# A nanobody interface with a RelE/ParE family toxin

The starting design is a 112-residue nanobody that lies across a largely helical face of its target, a type II toxin-antitoxin system RelE/ParE family toxin from Bacteroidota. All structures and binding effects described here are computed estimates that only experiments could confirm.

Target sequence: MEKVVKKVIYSSKFFNDLQTIYLYGYEALGSTIADIFQEKILHLTYGLSYQSYLYPECRHLATKTQIYRNIILDDYLIIYRIKSTKIKVLRVLHGSRKIKTIKAVKKIKTK

Starting nanobody: EVQLVESGGGLVQAGGSLRLSCVASGITISNIMMAWYRQPPGNERDWVATISATLAVEADSVKGRFTVSRDNAKNTLYLQMNSLEPEDTATYYCWDFRHNIWGQGTLVTVSS

Co-folded model of the target and the binder:
């Protein structure tokens, strides 16, 4: 567990991804299950403030300092980036998405 | 059938405050994930804040200044905007994640 609590921030693309996942789950499994899954994703990302190094490096986004990491939840990758004072949640993507799409995550700007 | 109607926008000087409202009809929003987005002039729509059943989160650019909340009795989503800056000038929209429904927007103009 990290001694220093980091601020968790979110990209707009993450919430677009989350909405897509919600709609898919709603159609397949109904609103109750979709709501639970959506909350679980959000809570896992919120918890990164104190456990950001708990999860493995995103293997398609390798760096010297392993700053791009992912939470694996069912078939989805929740991809985030670690900086000295901040964690930025970047995307939530189905793990079968093309490598090109995953690699483009490096282009998401903080601002 | 299902409608989201934003209101509360207007002209305000930098440093000022506004509260936006989003009144829902045709659905009950008490536990639904809802969001605020904004579209600055000549730019794409950008995420501002999200409220879920258990959490509220805001974009980094507005964190500490904007707060999303809701009033279940009035079926209304709010965005409290404090310490407004000219960069906050935009049309603000509420969004219902469950039904992928947007309101018509309310314009906020922040002058220096």
């Amino acid at each position: 567990m990290e001694k220093v609590v980091k601020k968790v921030i979110y990209s707009s693309k993450f919430f677009n991804d989350l909405q897509t996942i919600y709609l898919y789950g709603y159609e397949a499994l109904g609103s109750t299950i979709a709501d639970i899954f959506q909350e679980k994703i959000l809570h896992l990302t919120y918890g990164l403030s104190y456990q950001s190094y708990l999860y493995p490096e995103c293997r398609h986004l390798a760096t010297k300092t392993q700053i791009y990491r992912n939470i694996i939840l069912d078939d989805y990758l929740i991809i985030y980036r670690i900086k000295s004072t901040k964690i930025k949640v970047l995307r939530v993507l189905h793990g079968s998405r093309k490598i090109k799409t995953i690699k483009a995550v490096k282009k998401i700007k903080t601002k | 059938e299902v409608q989201l109607v934003e209101s509360g926008g207007g002209l305000v000087q930098a440093g000022g405050s506004l509260r936006l409202s989003c009144v829902a009809s045709g659905i009950t929003i008490s536990n639904i994930m809802m969001a605020w987005y904004r579209q600055p002039p000549g730019n794409e729509r950008d995420w501002v804040a999200t409220i879920s059943a258990t959490l509220a989160v805001e974009a980094d650019s507005v964190k500490g200044r904007f707060t999303v909340s809701r009033d279940n009795a009035k079926n209304t989503l709010y965005l409290q905007m404090n310490s407004l800056e000219p960069e906050d000038t935009a049309t603000y929209y509420c969004w219902d994640f469950r039904h992928n429904i947007w309101g018509q927007g309310t314009l906020v103009t922040v002058s220096s």

Residues are numbered sequentially along each chain, without an antibody numbering scheme. In CDR2, Thr50, Leu55 and Val57 cover a hydrophobic patch formed by target Tyr10, Phe15, Leu42 and Tyr46. Beside it, binder Ser52 and Thr54 hydrogen-bond to target Glu39, and Thr54 also to His43. CDR3 rests against target Phe15, Gln19, Tyr22 and Leu23, and its Arg98 forms a salt bridge with target Asp35. Met33 of CDR1 meets target Leu18 and Gln38, while framework Trp47 and Asp60 reach target Tyr10 and Lys86, respectively.

Each candidate carries several replacements in the binder and is compared with the reference, the best design up to that point.

## The CDR3 edge and the surface around target Phe15

Ala56Ile/Asn100Gln is a better predicted binder than the starting design. Gln100 keeps the contact that asparagine made with target Leu23 and, being one methylene longer, adds a hydrogen bond to the backbone of target Gln19. Position 56 has no lasting contact before or after. Elsewhere, binder Tyr37 gains a hydrogen bond to target Gln19 and binder Asp60 a salt bridge with target Lys7, while binder Lys63 loses its bond to the target backbone. Gln100 offers the more direct explanation, although it is not tested alone. Both replacements enter the reference.

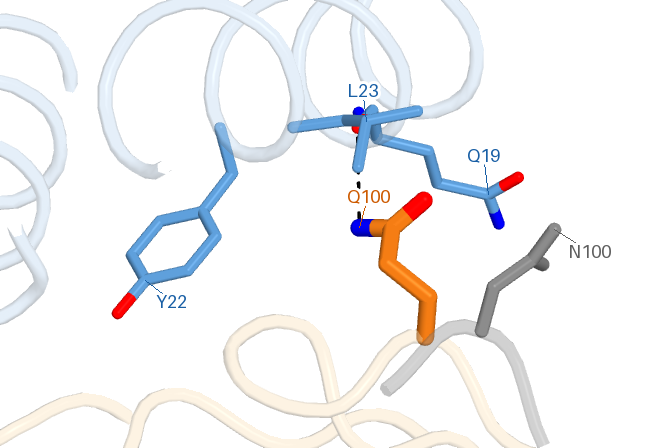
Asn100Gln beside target Gln19, Tyr22 and Leu23, with the old side chain in gray, the new one in orange and target residues in blue. Each close-up shows one of several predicted models, with close polar atoms joined by dashes; the discussion ignores those that don't recur across predictions.

Val57Asn/Phe97Ile is predicted to impair binding severely, and the complex can no longer be modelled with confidence. In the reference, Val57 lies against target Tyr10 and Phe15, and Phe97 spans target Leu18, Gln19 and Gln38. A polar amide probably suits the aromatic patch poorly, and isoleucine lacks the broad face of a ring.

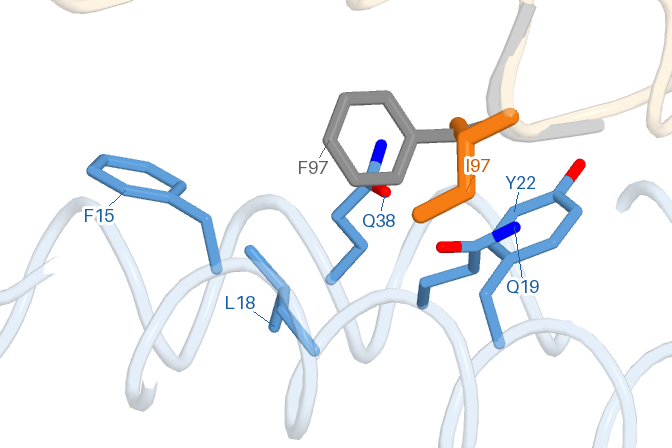
Phe97Ile among target Phe15, Leu18, Gln19, Tyr22 and Gln38.

Thr50Gln/Ser52Ala is far less likely to bind, by the model, and has no dependable pose. It puts a longer polar side chain where Thr50 touches target Phe15 and removes the hydroxyl that bonds to target Glu39. Either could be responsible, and the reference is unchanged.

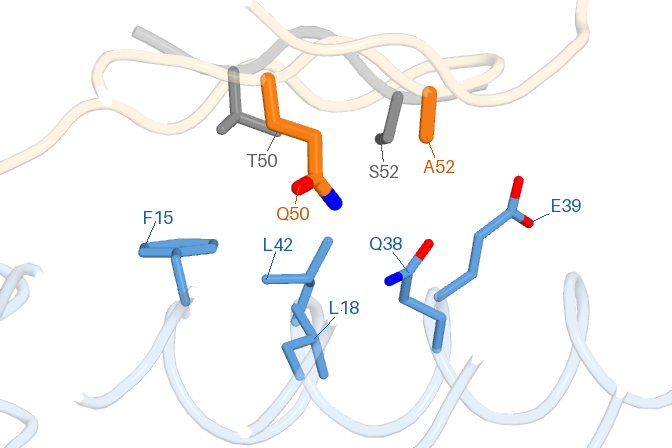
Thr50Gln and Ser52Ala with target Phe15, Leu18, Gln38, Glu39 and Leu42.

## The CDR2 hydroxyls and the CDR3 contacts

Ser52Ala/Thr54Val gives a much poorer predicted binder, again without a reliable placement. Valine has nearly the shape of threonine, and alanine is serine without its oxygen, so the main change is the loss of hydroxyl groups. This suggests that the hydrogen bonds to target Glu39 and His43 matter as a set.

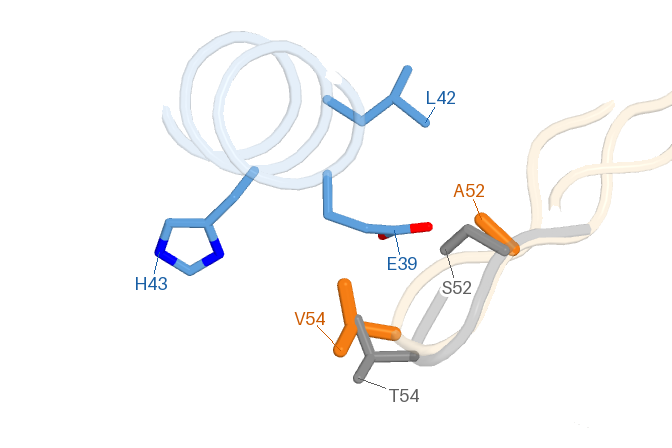
Thr54Val and Ser52Ala near target Glu39, Leu42 and His43.

With Thr54Asn/Phe97Gly, binding is predicted to be greatly impaired and the orientation becomes uncertain. Asparagine can donate hydrogen bonds, but with a different reach from the threonine that serves target Glu39 and His43. Glycine removes the whole side chain that covered target Leu18, Gln19 and Gln38, and may also loosen CDR3.

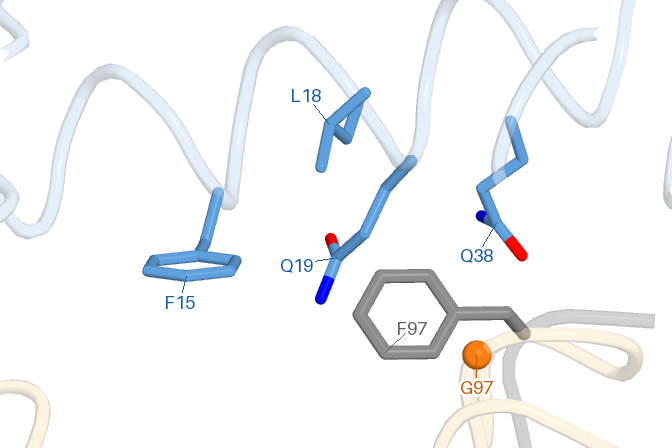
Phe97Gly with target Phe15, Leu18, Gln19 and Gln38.

The candidate Thr50Tyr/Arg98Asp is also a far poorer predicted binder, with no convincing complex. Arg98 lies along target Tyr22 and pairs with target Asp35, so aspartate would exchange attraction for repulsion. Tyrosine may in addition be too bulky for the space next to target Phe15.

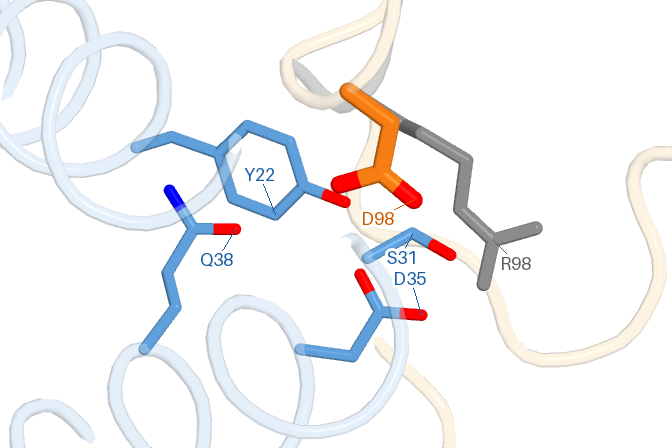
Arg98Asp, overlaid on the reference pose, with target Tyr22, Ser31, Asp35 and Gln38.

Met33Asn/Thr54Val/Trp95Asn/Arg98Ile is predicted to impair binding heavily, leaving the pose unresolved. In the reference, Met33 touches target Gln38 and Leu42, and Trp95 rests on target Gln19. Both become small amides, while the Thr54 hydroxyl and the Arg98 charge disappear. The loss is too widespread to assign to one position.

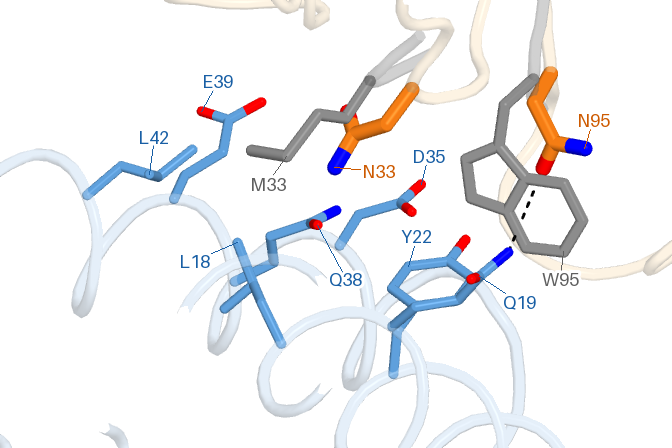
Met33Asn and Trp95Asn with target Leu18, Gln19, Tyr22, Asp35, Gln38, Glu39 and Leu42.

Asn31Gly/Thr54Ser/His99Arg/Gln100Arg is less likely to bind than the reference, by the model. Ser54 preserves the bonds to target Glu39 and His43, and positions 31 and 99 remain clear of the target. Arg100 touches target Gln19 and Leu23 but lacks the backbone hydrogen bond made by glutamine. Binder Tyr37 also loses its bond to target Gln19, and binder Phe97 gives up target Leu18 and Gln38 while gaining a backbone bond to Gln19. This shift around CDR3 may contribute to the decline.

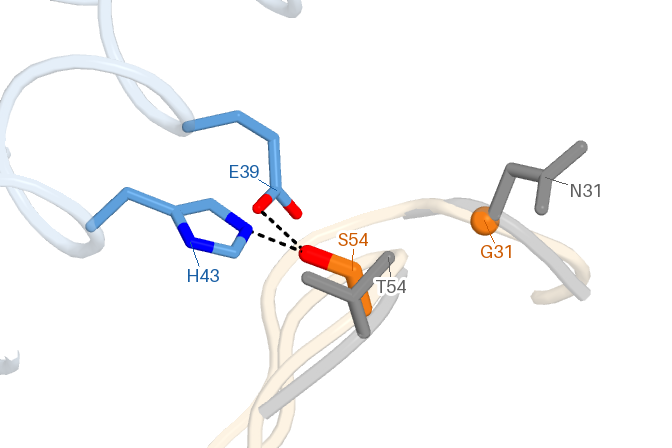
Thr54Ser and Asn31Gly, shown with target Glu39 and His43.

For Thr50Asp/Ser52Gly/Phe97Tyr/Arg98Gln, the model finds binding far less likely and settles on no trustworthy arrangement. A carboxylate is brought next to target Phe15, and the side chains that bonded to target Glu39 and Asp35 are lost. Tyr97 keeps the ring but adds a hydroxyl, whose own effect cannot be separated from the rest.

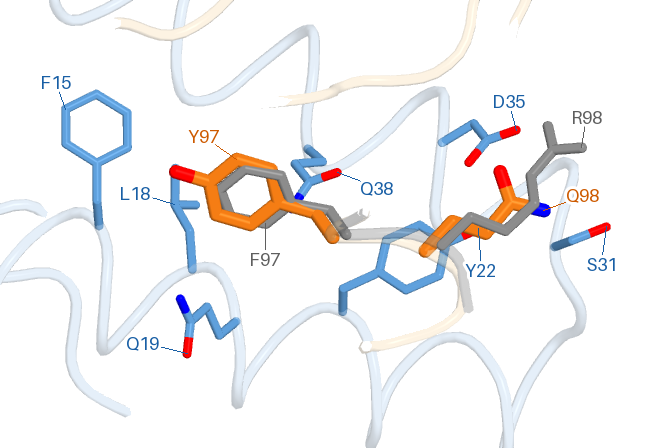
Phe97Tyr and Arg98Gln, superposed on the reference pose, with target Phe15, Leu18, Gln19, Tyr22, Ser31, Asp35 and Gln38.

## The CDR2 turn at target Glu39 and His43

Ala53Ser/Thr54Leu is a poorer predicted binder. Ser53 forms a backbone hydrogen bond to target Glu39, which Ala53 only grazes. Leu54, however, loses the bonds that threonine made to target Glu39 and His43 and merely brushes the histidine. The new bond apparently does not compensate, although the complex can still be modelled.

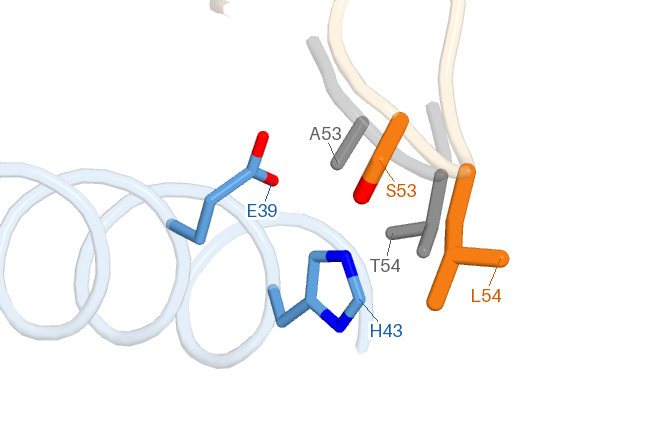
Thr54Leu and Ala53Ser beside target Glu39 and His43.

Thr54Gly/Leu55Phe is predicted to impair binding sharply, with no well-defined pose. Glycine removes the hydroxyl serving target Glu39 and His43. Leu55 fits among target Leu42, His43 and Tyr46, where a larger, rigid ring may be hard to accommodate.

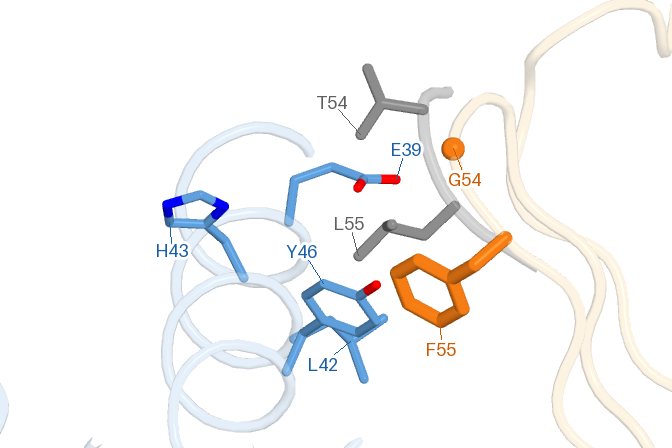
Leu55Phe and Thr54Gly with target Glu39, Leu42, His43 and Tyr46.

The pair Met33Leu/Ala53Glu makes a much poorer predicted binder that cannot be placed with confidence. Glu53 would bring a negative charge close to target Glu39, a plausible source of repulsion. Branched leucine may also fit target Gln38 and Leu42 differently from flexible methionine.

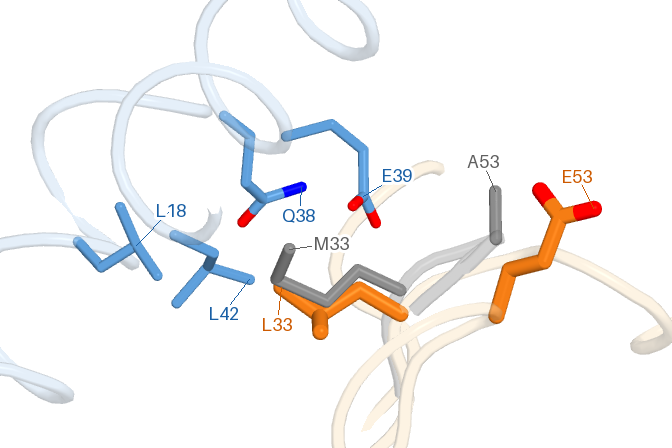
Met33Leu and Ala53Glu near target Leu18, Gln38, Glu39 and Leu42.

Thr54Ser/His99Arg lowers the modelled likelihood of binding. Serine retains the hydrogen bonds to target Glu39 and His43, and neither residue at position 99 engages the target, so the contacts do not explain the result. Both replacements also occur in the earlier candidate containing Gln100Arg, whose decline therefore need not come from Arg100.

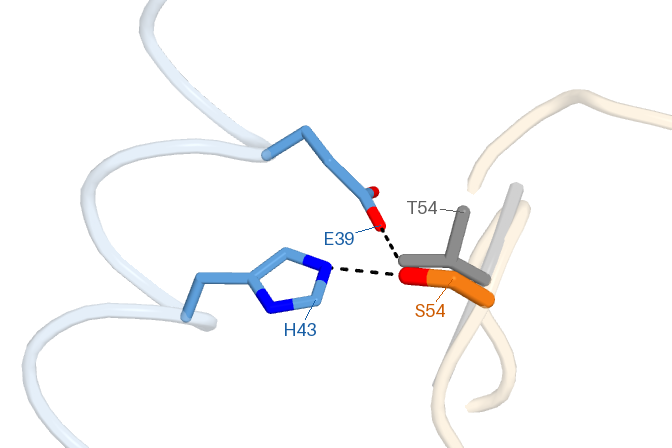
Thr54Ser next to target Glu39 and His43.

Ala53His/Leu55Arg is likewise predicted to impair binding. His53 gains a backbone bond to target Glu39. Arg55 hydrogen-bonds to target His43 and stays against Tyr46, but abandons Leu42. Meanwhile, the unchanged binder Thr54 loses its bonds to target Glu39 and His43, so the new polar contacts seem to come at the expense of the existing ones. The reference still carries only Ala56Ile/Asn100Gln.

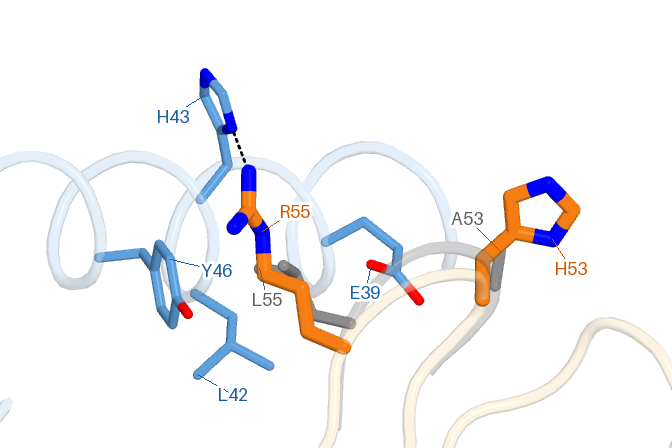
Leu55Arg and Ala53His with target Glu39, Leu42, His43 and Tyr46.

## The hydrophobic patch and its borders

Met33Ala/Val57Phe is predicted to improve binding. Phe57 keeps the contacts of valine with target Tyr10 and Phe15 and extends to target Leu42. Ala33 withdraws from that same leucine and only skims target Gln38. The ring may thus take over a surface that methionine vacates, although neither replacement is tested alone. Binder Tyr37 also gains a hydrogen bond to target Asn16, and binder Lys63 loses touch with target Lys7. This candidate becomes the reference.

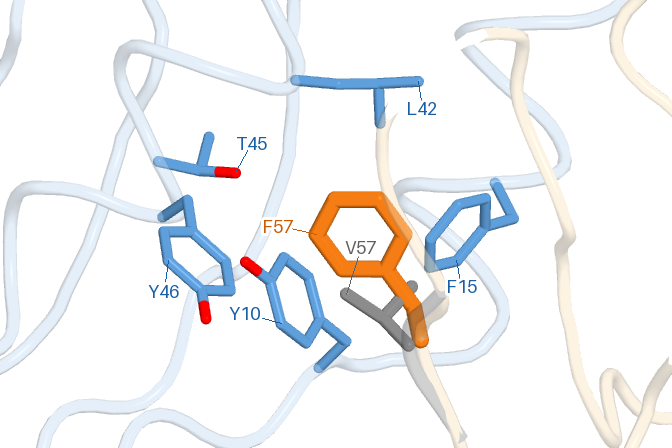
Val57Phe among target Tyr10, Phe15, Leu42, Thr45 and Tyr46.

Ser30Lys/Ile32Val/Thr50Val/Ala53Pro is more likely to bind than this new reference, by the model. Val50 keeps the contact with target Phe15, offering the ring a methyl group in place of a hydroxyl. Pro53 rests against target Glu39 instead of making the backbone hydrogen bond that Ala53 forms in the current reference, and it may stiffen the turn. Positions 30 and 32 make no persistent contact before or after. Binder Tyr37 loses its bond to target Asn16, and binder Trp47 a backbone bond to target Ser12. Better nonpolar fit or a more ordered loop could account for the gain, and all four replacements are carried forward.

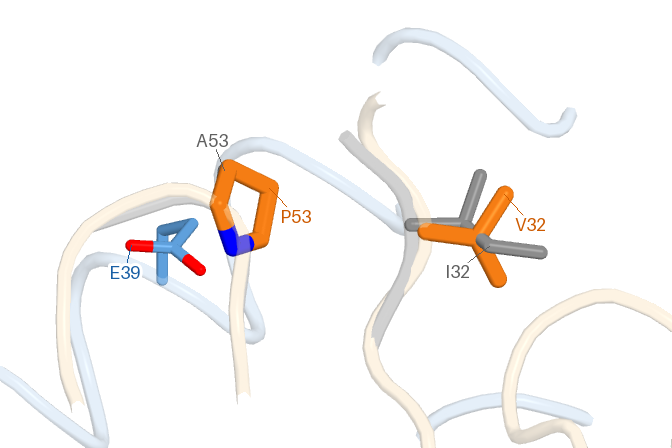
Ala53Pro and Ile32Val, shown with target Glu39.

Ser52His/Leu55Ile/Phe97Tyr/Arg98Glu yields a far poorer predicted binder with no credible pose. A bulky ring replaces the hydroxyl bonded to target Glu39, and a negative charge now stands where arginine paired with target Asp35. Isoleucine changes the branching against target Leu42, His43 and Tyr46, and tyrosine adds polarity near target Leu18. Any of these could contribute.

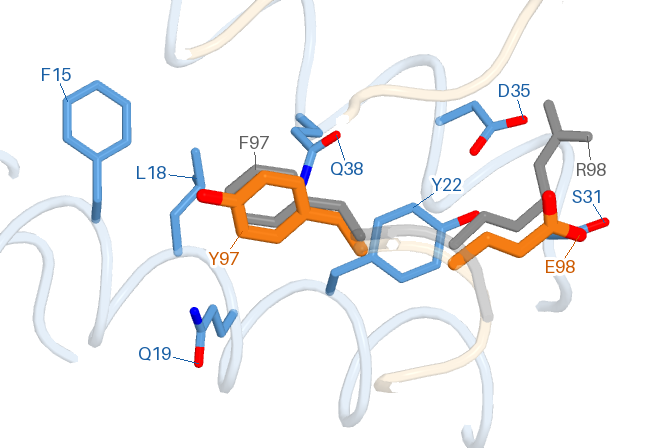
Phe97Tyr and Arg98Glu, laid onto the reference pose, with target Phe15, Leu18, Gln19, Tyr22, Ser31, Asp35 and Gln38.

Leu55Phe/Phe57Trp/Phe97Tyr/Gln100Thr is predicted to impair binding greatly, and its position on the target is indeterminate. Enlarging both CDR2 side chains that meet target Leu42 may overcrowd the patch. Tyr97 again adds a hydroxyl near target Leu18, and threonine is probably too short to reach the backbone of target Gln19 as glutamine does.

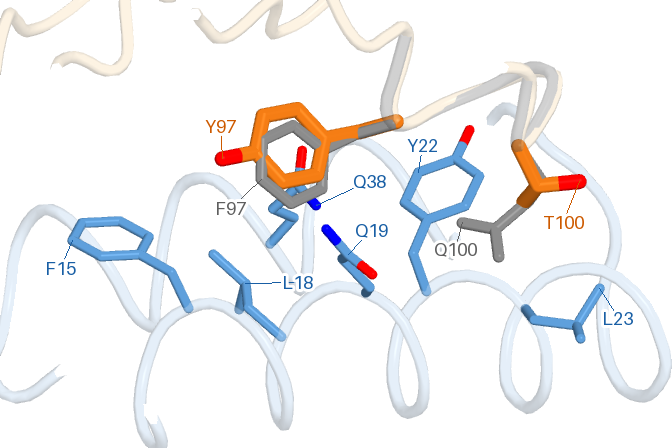
Phe97Tyr and Gln100Thr, placed on the reference pose, with target Phe15, Leu18, Gln19, Tyr22, Leu23 and Gln38.

## The resulting interface

The best design overall carries Ser30Lys/Ile32Val/Met33Ala/Thr50Val/Ala53Pro/Ala56Ile/Val57Phe/Asn100Gln. It is a far better predicted binder than the starting nanobody, and its interface is modelled with confidence.

Final nanobody: EVQLVESGGGLVQAGGSLRLSCVASGITIKNVAMAWYRQPPGNERDWVAVISPTLIFEADSVKGRFTVSRDNAKNTLYLQMNSLEPEDTATYYCWDFRHQIWGQGTLVTVSS

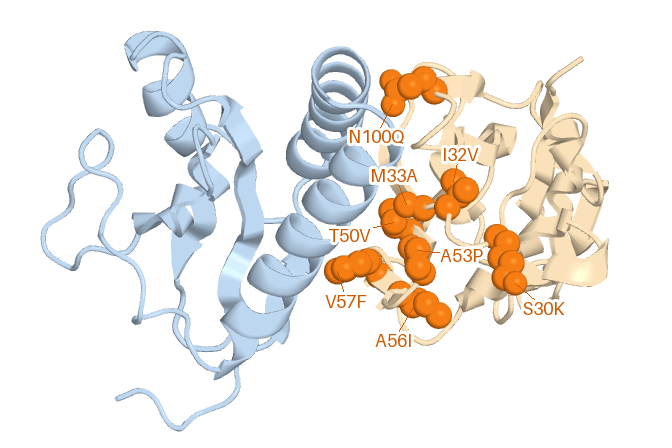
The final complex, with the target in pale blue, the binder in pale orange and side chains that differ from the start as orange spheres.

Because replacements always come in groups, preferences at single positions remain inferences. Over target Tyr10, Phe15, Leu42 and Tyr46, the predictions favor closely fitted nonpolar side chains: Val50, Leu55 and Phe57, the last accompanied by a small Ala33 and flanked by framework Trp47. At target Glu39 and His43, they favor the short hydroxyl side chains of Ser52 and Thr54, with Pro53 between them.

Along the helix bearing target Leu18, Gln19, Tyr22 and Leu23, the preferred binder presents aromatic Trp95 and Phe97, a positive Arg98 that reaches target Asp35, and a Gln100 amide that reaches the target backbone. The framework completes the rim, with binder Tyr37 bonded to target Gln19, Asp46 to target Ser12, and Asp60 to target Lys7 and Lys86.

The predictions argue against acidic residues facing target Asp35 or Glu39, large or charged residues at binder position 50, and further bulk at positions 55 and 57. They also favor leaving binder Ser52, Thr54, Leu55, Phe97 and Arg98 intact, since every candidate that alters one of them is a poorer predicted binder, even when the replacement is chemically conservative.